The target is a putative Se/S carrier protein-like domain-containing protein from Cetobacterium.

Target sequence: MNQEIFLLLAAESTHLVMKIEKILLDNNLVVRVIPLPTELKATCGLSVKCNMEDLEIIKKLLKENEVQVDFYKGSKIGFKKEFELLTF

Starting nanobody, numbered sequentially along the chain: EVKLVESGGGLVQPGGSLRLSCAASGFLSNDVGMGWYRQTPGKQRDLVADIRIKGLALYGDSVKGRFTISRDNTKNTVYLQMNSLKPEDTAVYYCARSIAELDFTKYYWGQGTQVTVSS

Here is the predicted structure of the unmutated complex.
Amino acid sequence: MNQEIFLLLAAESTHLVMKIEKILLDNNLVVRVIPLPTELKATCGLSVKCNMEDLEIIKKLLKENEVQVDFYKGSKIGFKKEFELLTF
Amino acid sequence: EVKLVESGGGLVQPGGSLRLSCAASGFLSNDVGMGWYRQTPGKQRDLVADIRIKGLALYGDSVKGRFTISRDNTKNTVYLQMNSLKPEDTAVYYCARSIAELDFTKYYWGQGTQVTVSS
């Protein structure tokens, strides 16, 4: 079965999500804004989906811009999605 | 095909300096960055330094202020100047080239060059 591993950034507000998107796009990173997965929060919201391989670059970019967000490792096997909070 | 050739590794005493170079072959119009990662046995690769195609340099916390990354676009080559080397810098250093595809970032890696800092 195909397994997809990705990075998900969950932020406090839509404004912060849009700021993160701009920072990452300005640095030519692959970025997609998607609905916040319901597995993570009961309320509706937005999140940023990125390539897992870009984790270290994204950490440094967000640190330099003083942006604080939760980082998750997302995995998708078939139609099942799982998320693991990353701590540094 | 994209190939990356690292050079400049070796054995050096603490406090010494080394300069790594990474020559990229093959042309890719969607380059977004080149950099260096390092790995010690039993650990994941850690970012050492990355230079974005637009010139922004990013550094790992443990090397900031001691290492300098630069890029010569005319030679398609990236350099890492490593000063004030410490035993903790001992690792295999891998050059990495990142390419933006529509839906993902593709990384190309060199074979690695050993840097050993020991008295």
């Amino acid at each position: 079965m195909n397994q997809e591993i990705f990075l998900l950034l969950a932020a406090e507000s839509t404004h912060l999500v849009m700021k993160i998107e701009k920072i990452l796009l300005d640095n030519n990173l692959v970025v997609r804004v998607i609905p916040l997965p319901t597995e993570l929060k009961a309320t509706c919201g937005l999140s940023v989906k990125c390539n897992m391989e870009d984790l270290e670059i994204i950490k440094k970019l967000l640190k330099e811009n003083e942006v604080q967000v939760d980082f998750y490792k997302g995995s998708k096997i078939g139609f099942k999605k799982e998320f693991e909070l990353l701590t540094f | 095909e994209v190939k990356l050739v690292e050079s400049g590794g070796g054995l050096v005493q603490p406090g010494g300096s080394l300069r790594l170079s990474c020559a990229a072959s093959g042309f890719l119009s969607n380059d977004v960055g080149m950099g260096w990662y390092r790995q010690t046995p039993g650990k994941q690769r850690d970012l050492v330094a990355d230079i974005r195609i637009k010139g922004l340099a990013l550094y790992g916390d443990s090397v900031k202020g001691r290492f300098t990354i630069s890029r010569d676009n005319t030679k398609n080559t990236v350099y890492l100047q490593m000063n004030s080397l410490k035993p903790e810098d001992t690792a295999v250093y891998y050059c990495a080239r990142s390419i933006a595809e529509l839906d993902f970032t593709k990384y190309y890696w060199g074979q690695g060059t050993q840097v050993t800092v020991s008295s």

Every structure and binding outcome described here is computed, not measured.

## Variant 1: F104->Q

The F104->Q mutant is predicted to bind about as well as the starting design, which remains the running best. Position 104 lies in the binder's CDR3 loop, where phenylalanine and glutamine alike only graze target V30 and N51. The aromatic ring apparently contributes little.

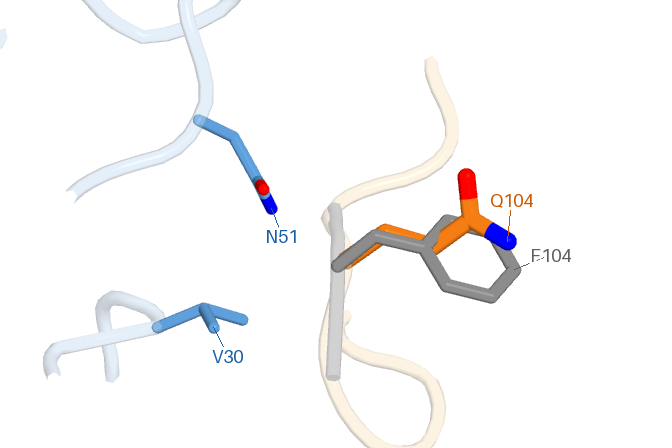
F104->Q beside target V30 and N51, with the old side chain gray, the new one orange and target residues blue. Only one of the repeated predictions is pictured each time, with dashes for its possible hydrogen bonds; the text counts only contacts that most of the models share.

## Variant 2: R52->L

Judged against the running best, the R52->L variant's predicted hold is looser. R52, in CDR2, rests against target N27, whereas the leucine variant cannot be placed reliably. A short, nonpolar side chain may be a poor partner for that polar amide.

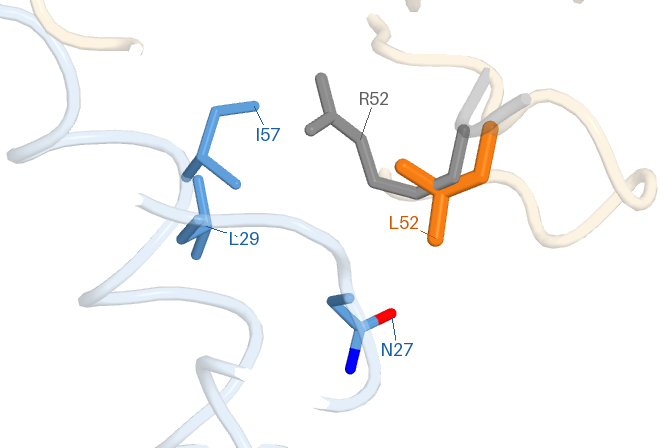
R52->L laid onto the earlier design's pose, with target N27, L29 and I57.

## Variant 3: L56->K

Taken on its own, L56->K is predicted to favor binding, and it is carried forward. The CDR2 leucine only brushes target N27 and L61, while lysine lies against L61 and forms a salt bridge with target E64. Both parts of lysine seem useful: its hydrocarbon stem for packing and its positive tip for charge pairing.

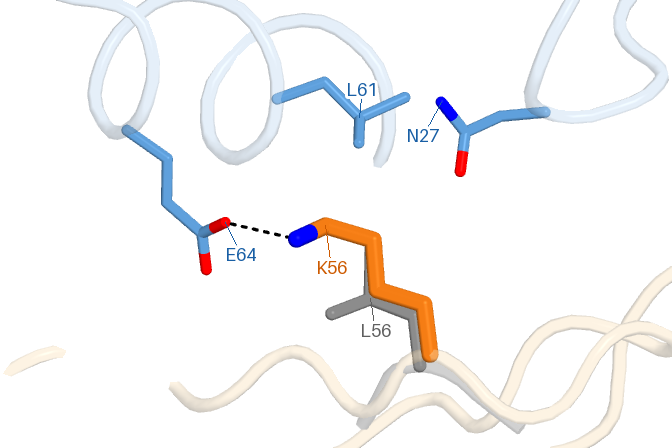
L56->K with target N27, L61 and E64.

## Variant 4: T105->Y

The T105->Y mutant is expected to bind far less avidly than the running best. T105, in CDR3, hydrogen-bonds to target N51 and D54 and sits against D54. With tyrosine, no dependable pose emerges, suggesting that the site lacks room for a large ring.

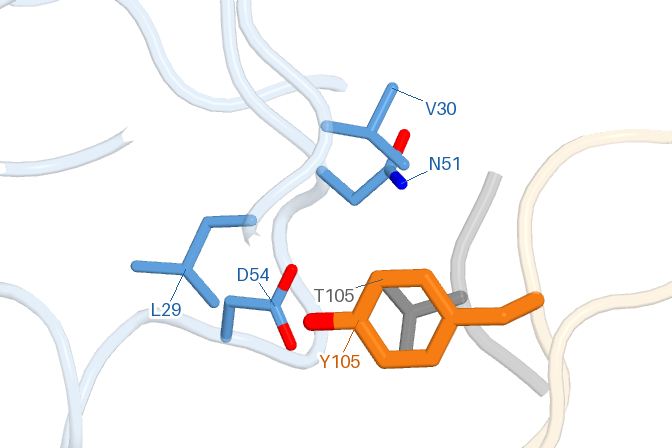
T105->Y laid onto the earlier design's pose, with target L29, V30, N51 and D54.

## Variant 5: T105->G

The T105->G variant's modelled hold is about as firm as that of the running best, so threonine stays. Glycine gives up the side-chain contacts with target N51 and D54 but bonds to N51 through its backbone. Elsewhere, binder Y107 gains packing against target D54, while binder L47 and L58 lose contact with target I57, and L58 also with K60. These gains and losses may offset each other.

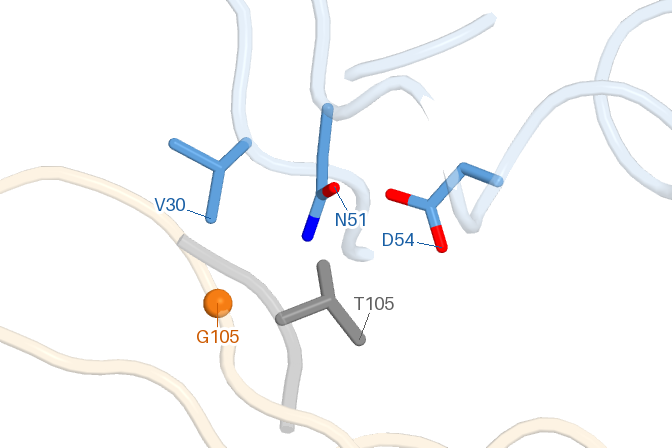
T105->G with target V30, N51 and D54.

## Variant 6: L102->G/F104->K

Taken as a pair, L102->G/F104->K is predicted to favor binding, and both CDR3 swaps join the running best. Position 102 skims target V30 before and after. Lysine at 104 keeps the faint contacts with target V30 and N51 and comes just within reach of the oppositely charged E4. Binder T105 gains packing and a backbone hydrogen bond with target N51, so the loop may seat better, though this variant cannot tell us which swap is responsible.

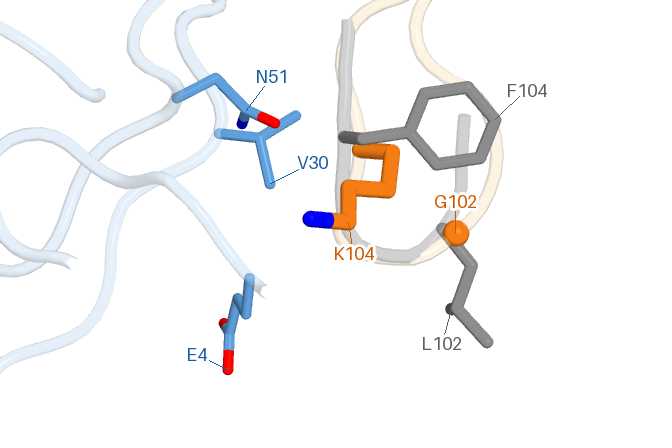
L102->G/F104->K with target E4, V30 and N51.

## Variant 7: L58->Y/T105->K

The L58->Y/T105->K mutant is predicted to bind far less avidly than the running best. L58, in CDR2, lies against target I57, K60 and L61, and T105 engages target N51 and D54. Enlarging both leaves no trustworthy pose. Crowding at 105 would agree with T105->Y, but either swap could do the damage.

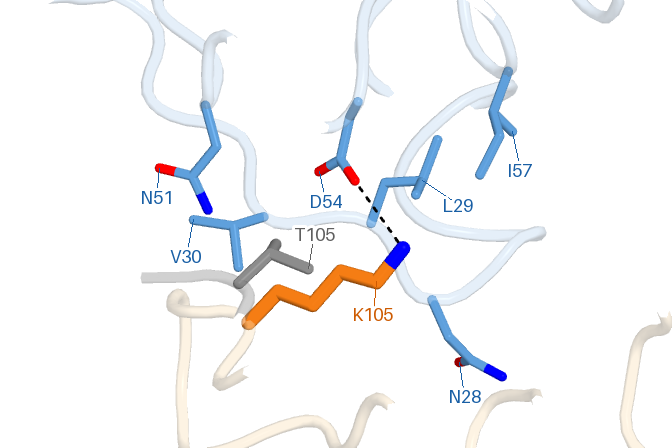
T105->K with target N28, L29, V30, N51, D54 and I57.

## Variant 8: Y107->G

Against the running best, the Y107->G variant's computed hold is much looser. This CDR3 tyrosine leans on target E53 and hydrogen-bonds to D54. Glycine has no side chain for either job, and the binder's placement becomes uncertain. The tyrosine probably serves as an anchor on this acidic stretch of helix.

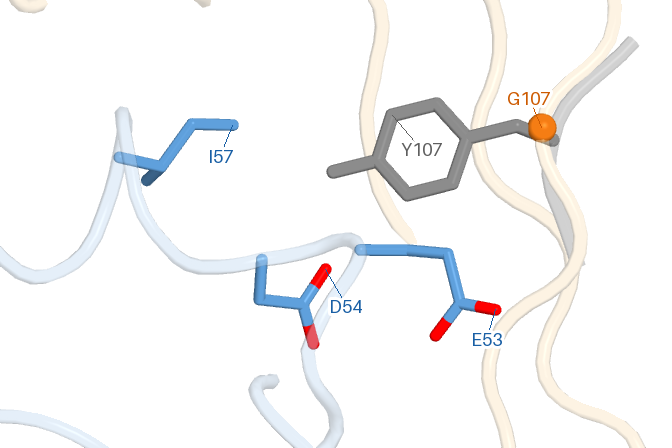
Y107->G with target E53, D54 and I57.

## Variant 9: K104->F/T105->S

Taken together, K104->F/T105->S appears binding-neutral in the prediction, and neither swap is kept. Phenylalanine loses the faint contact with target E4. Serine keeps the backbone bond and packing with target N51 and the hydrogen bond to D54, but drops threonine's other contacts. Binder Y59 also loses a backbone bond to target K60. Since phenylalanine returns at no net cost, G102 may matter more in variant 6, although the serine clouds that inference.

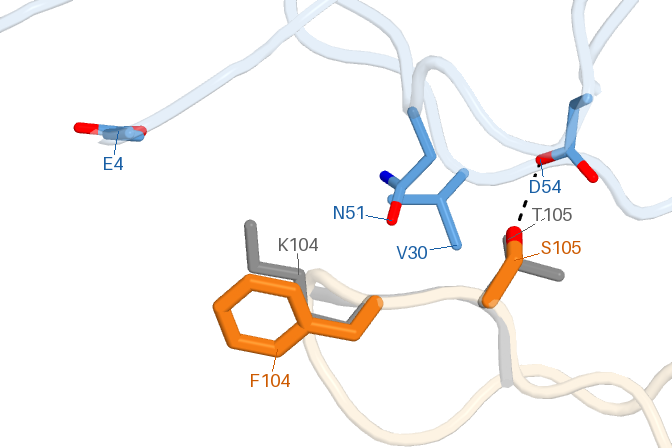
K104->F/T105->S with target E4, V30, N51 and D54.

## Variant 10: L58->V

The L58->V mutant is expected to bind more avidly than the running best, and it takes over that role. Valine meets the same target residues as leucine: I57, K60 and L61. Binder I53 gains packing against target N28, while binder Y59 loses its backbone bond to K60. The smaller hydrophobic side chain may let CDR2 settle more comfortably against the helix.

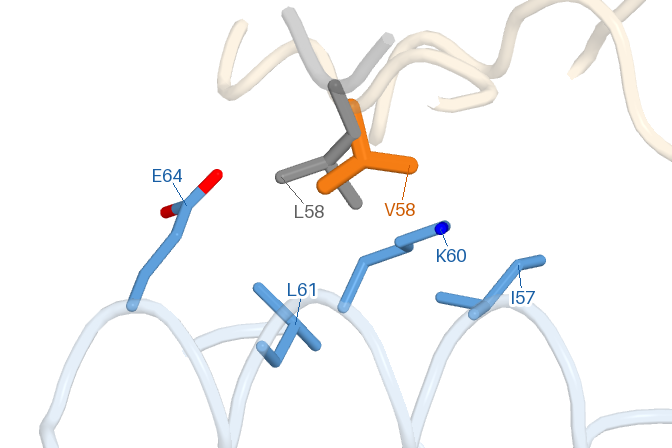
L58->V with target I57, K60, L61 and E64.

## Variant 11: G102->A

Judged against the running best, the G102->A variant's predicted hold is looser. Both residues hardly reach target V30, and the losses occur elsewhere. Binder I53 leaves target N28, binder T105 loses a hydrogen bond to target N51, and binder K104 loses the salt bridge it makes with target E4 in the running best. Glycine may allow a loop shape that even a methyl group disturbs.

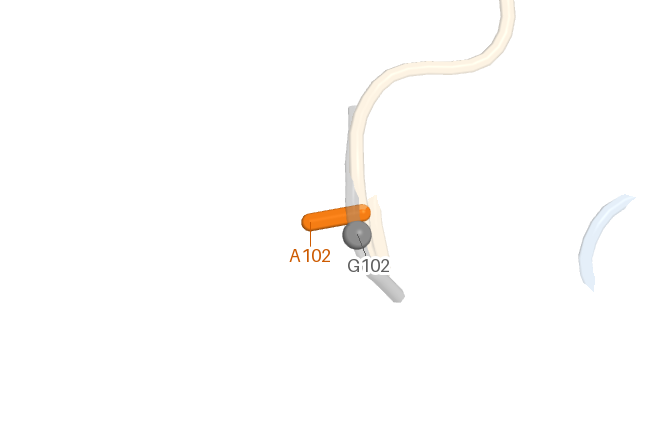
G102->A, with no target residue close enough to be drawn.

## Variant 12: V58->Y/T105->H

As a pair, V58->Y/T105->H is predicted to disfavor binding strongly. Rings replace the compact side chains that meet target I57, K60 and L61 at one site and N51 and D54 at the other, and no reliable complex results. As in variant 7, excess bulk is plausible, but the two effects cannot be separated.

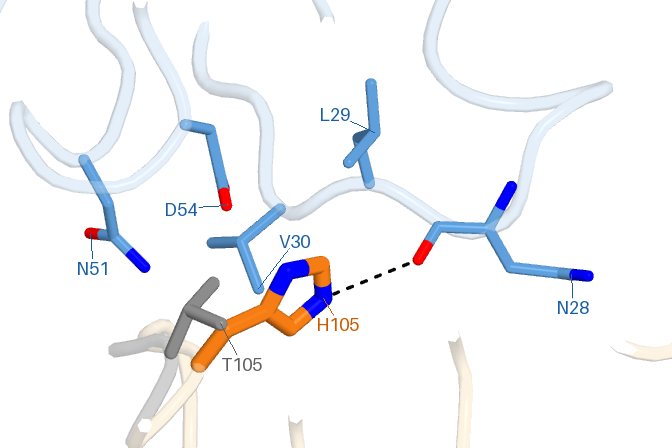
T105->H with target N28, L29, V30, N51 and D54.

## Variant 13: K56->E/T105->H

The K56->E/T105->H mutant is expected to bind far less avidly than the running best. Its pose is uncertain, so we must reason from the old contacts. Glutamate would put a negative charge where K56 pairs with target E64, and histidine may crowd target N51 and D54. Either or both could explain the loss.

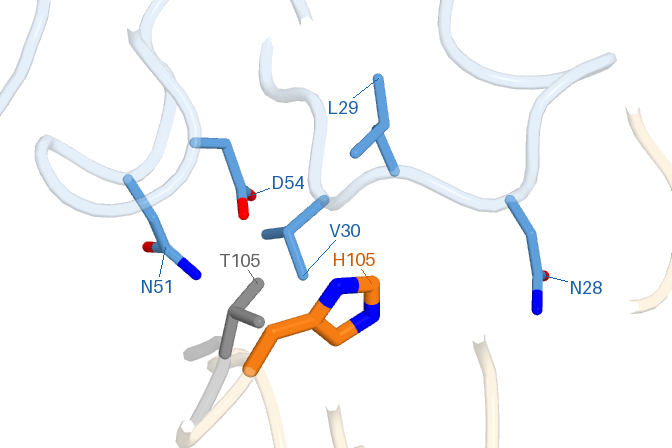
The T105->H swap of this pair, with target N28, L29, V30, N51 and D54.

## Variant 14: R52->S

Compared with the running best, the R52->S variant's modelled hold is much looser. R52 now lies against both target N27 and I57, and serine yields no convincing pose. Nonpolar leucine and polar serine both fall short, which suggests that arginine's reach or charge matters.

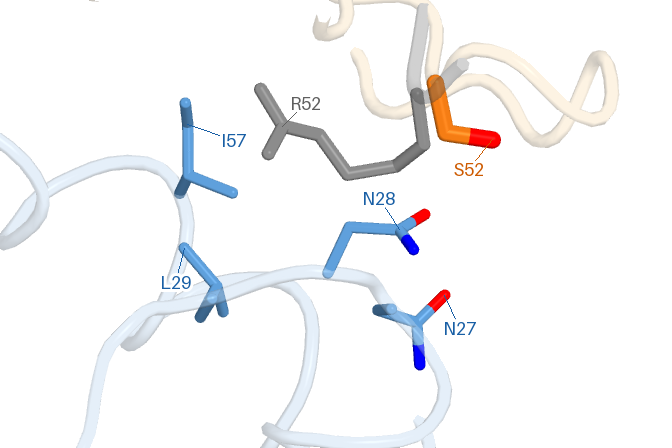
R52->S laid onto the earlier design's pose, with target N27, N28, L29 and I57.

## Variant 15: D50->I

Taken on its own, D50->I is predicted to disfavor binding strongly. D50, in CDR2, touches target I57, so a hydrophobic replacement might seem a natural fit. Yet the isoleucine variant cannot be positioned with confidence, a result this contact does not explain.

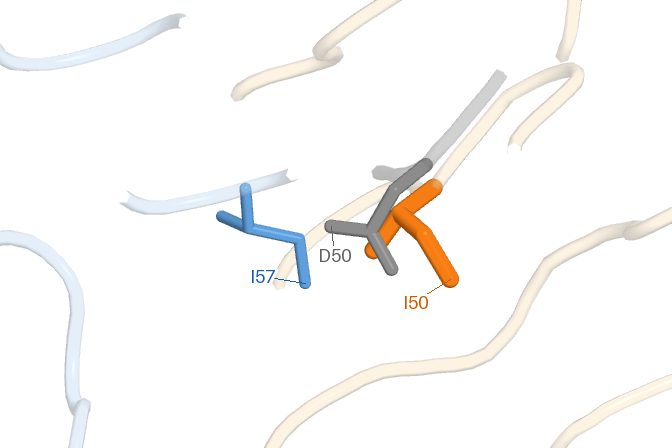
D50->I with target I57.

## Variant 16: D50->M

The D50->M mutant is predicted to bind far less avidly than the running best. Methionine offers target I57 a flexible, unbranched partner, but again no dependable pose appears, so isoleucine's branching is unlikely to be the whole problem. Aspartate's charge may help organize the binder's own surface, though that is conjecture.

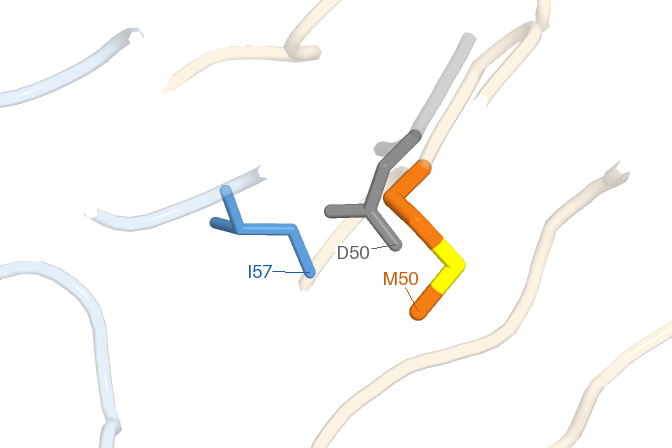
D50->M with target I57.

## Variant 17: Y59->F

Judged against the running best, the Y59->F variant's computed hold is neither firmer nor looser, and tyrosine stays. Either ring at this CDR2 position only grazes target K60, so the hydroxyl seems dispensable.

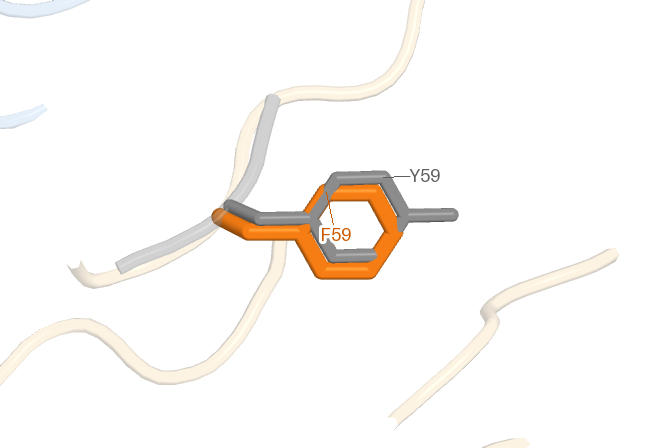
Y59->F, with no target residue close enough to be drawn.

## Variant 18: Y59->E/G102->F

Taken together, Y59->E/G102->F is predicted to disfavor binding strongly. The two positions keep their marginal contacts with target K60 and V30, respectively, but binder K104 loses its salt bridge to target E4. That echoes G102->A and may reflect an altered CDR3 shape, although the glutamate at 59 could also contribute.

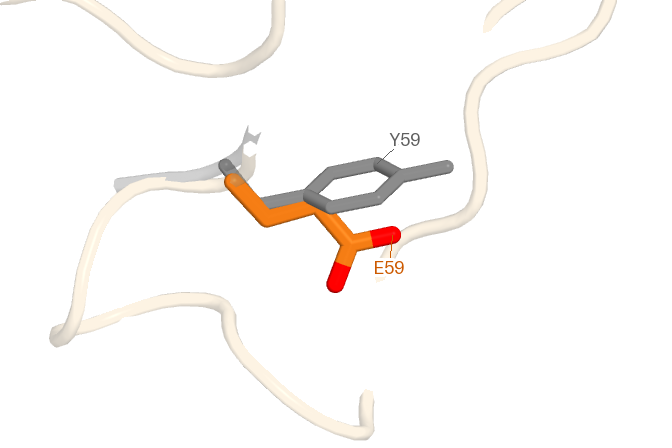
Y59->E, with no target residue close enough to be drawn.

## The overall best design

The best design carries L56->K/L58->V/L102->G/F104->K. It is predicted to bind far better than the start, with moderate confidence in the modelled interface.

Final sequence: EVKLVESGGGLVQPGGSLRLSCAASGFLSNDVGMGWYRQTPGKQRDLVADIRIKGKAVYGDSVKGRFTISRDNTKNTVYLQMNSLKPEDTAVYYCARSIAEGDKTKYYWGQGTQVTVSS

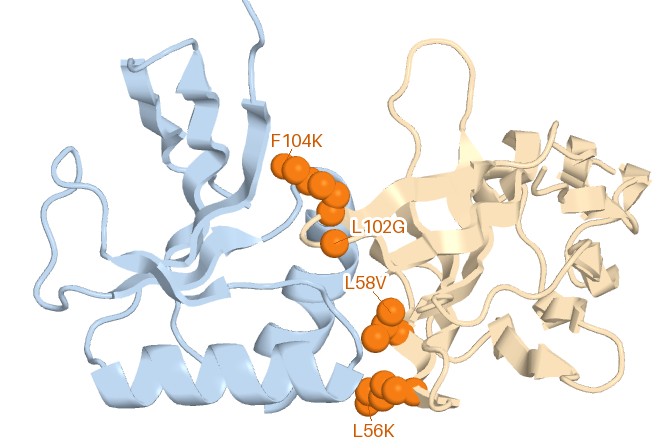
The final complex, with the target pale blue, the binder pale orange and side chains that differ from the start as orange spheres.

## What this target wants from a binder

Along the target helix bearing I57, K60, L61 and E64, the predictions favor compact packing flanked by complementary charges. On the binder, that means valine at 58, lysine at 56 to reach target E64, and retention of D50 and R52. Framework residues L47 and D61 meet target E56 and K60, respectively, and binder V32, I53 and K54 gather around target N28, though no swap tests these positions.

In CDR3, the predictions favor tyrosine at 107 against target E53 and D54, a small residue at 105 beside target N51 and D54, and glycine at 102. Binder D103 and K104 add salt bridges to target R32 and E4, but the first is untested and the second's benefit is not isolated.

They disfavor bulk at binder position 105, a side chain at 102, hydrophobic replacements for D50, shorter ones for R52, and removal of the Y107 side chain. Tyrosine at 58 and glutamate at 56 or 59 also warrant caution, although each appears only alongside another suspect swap.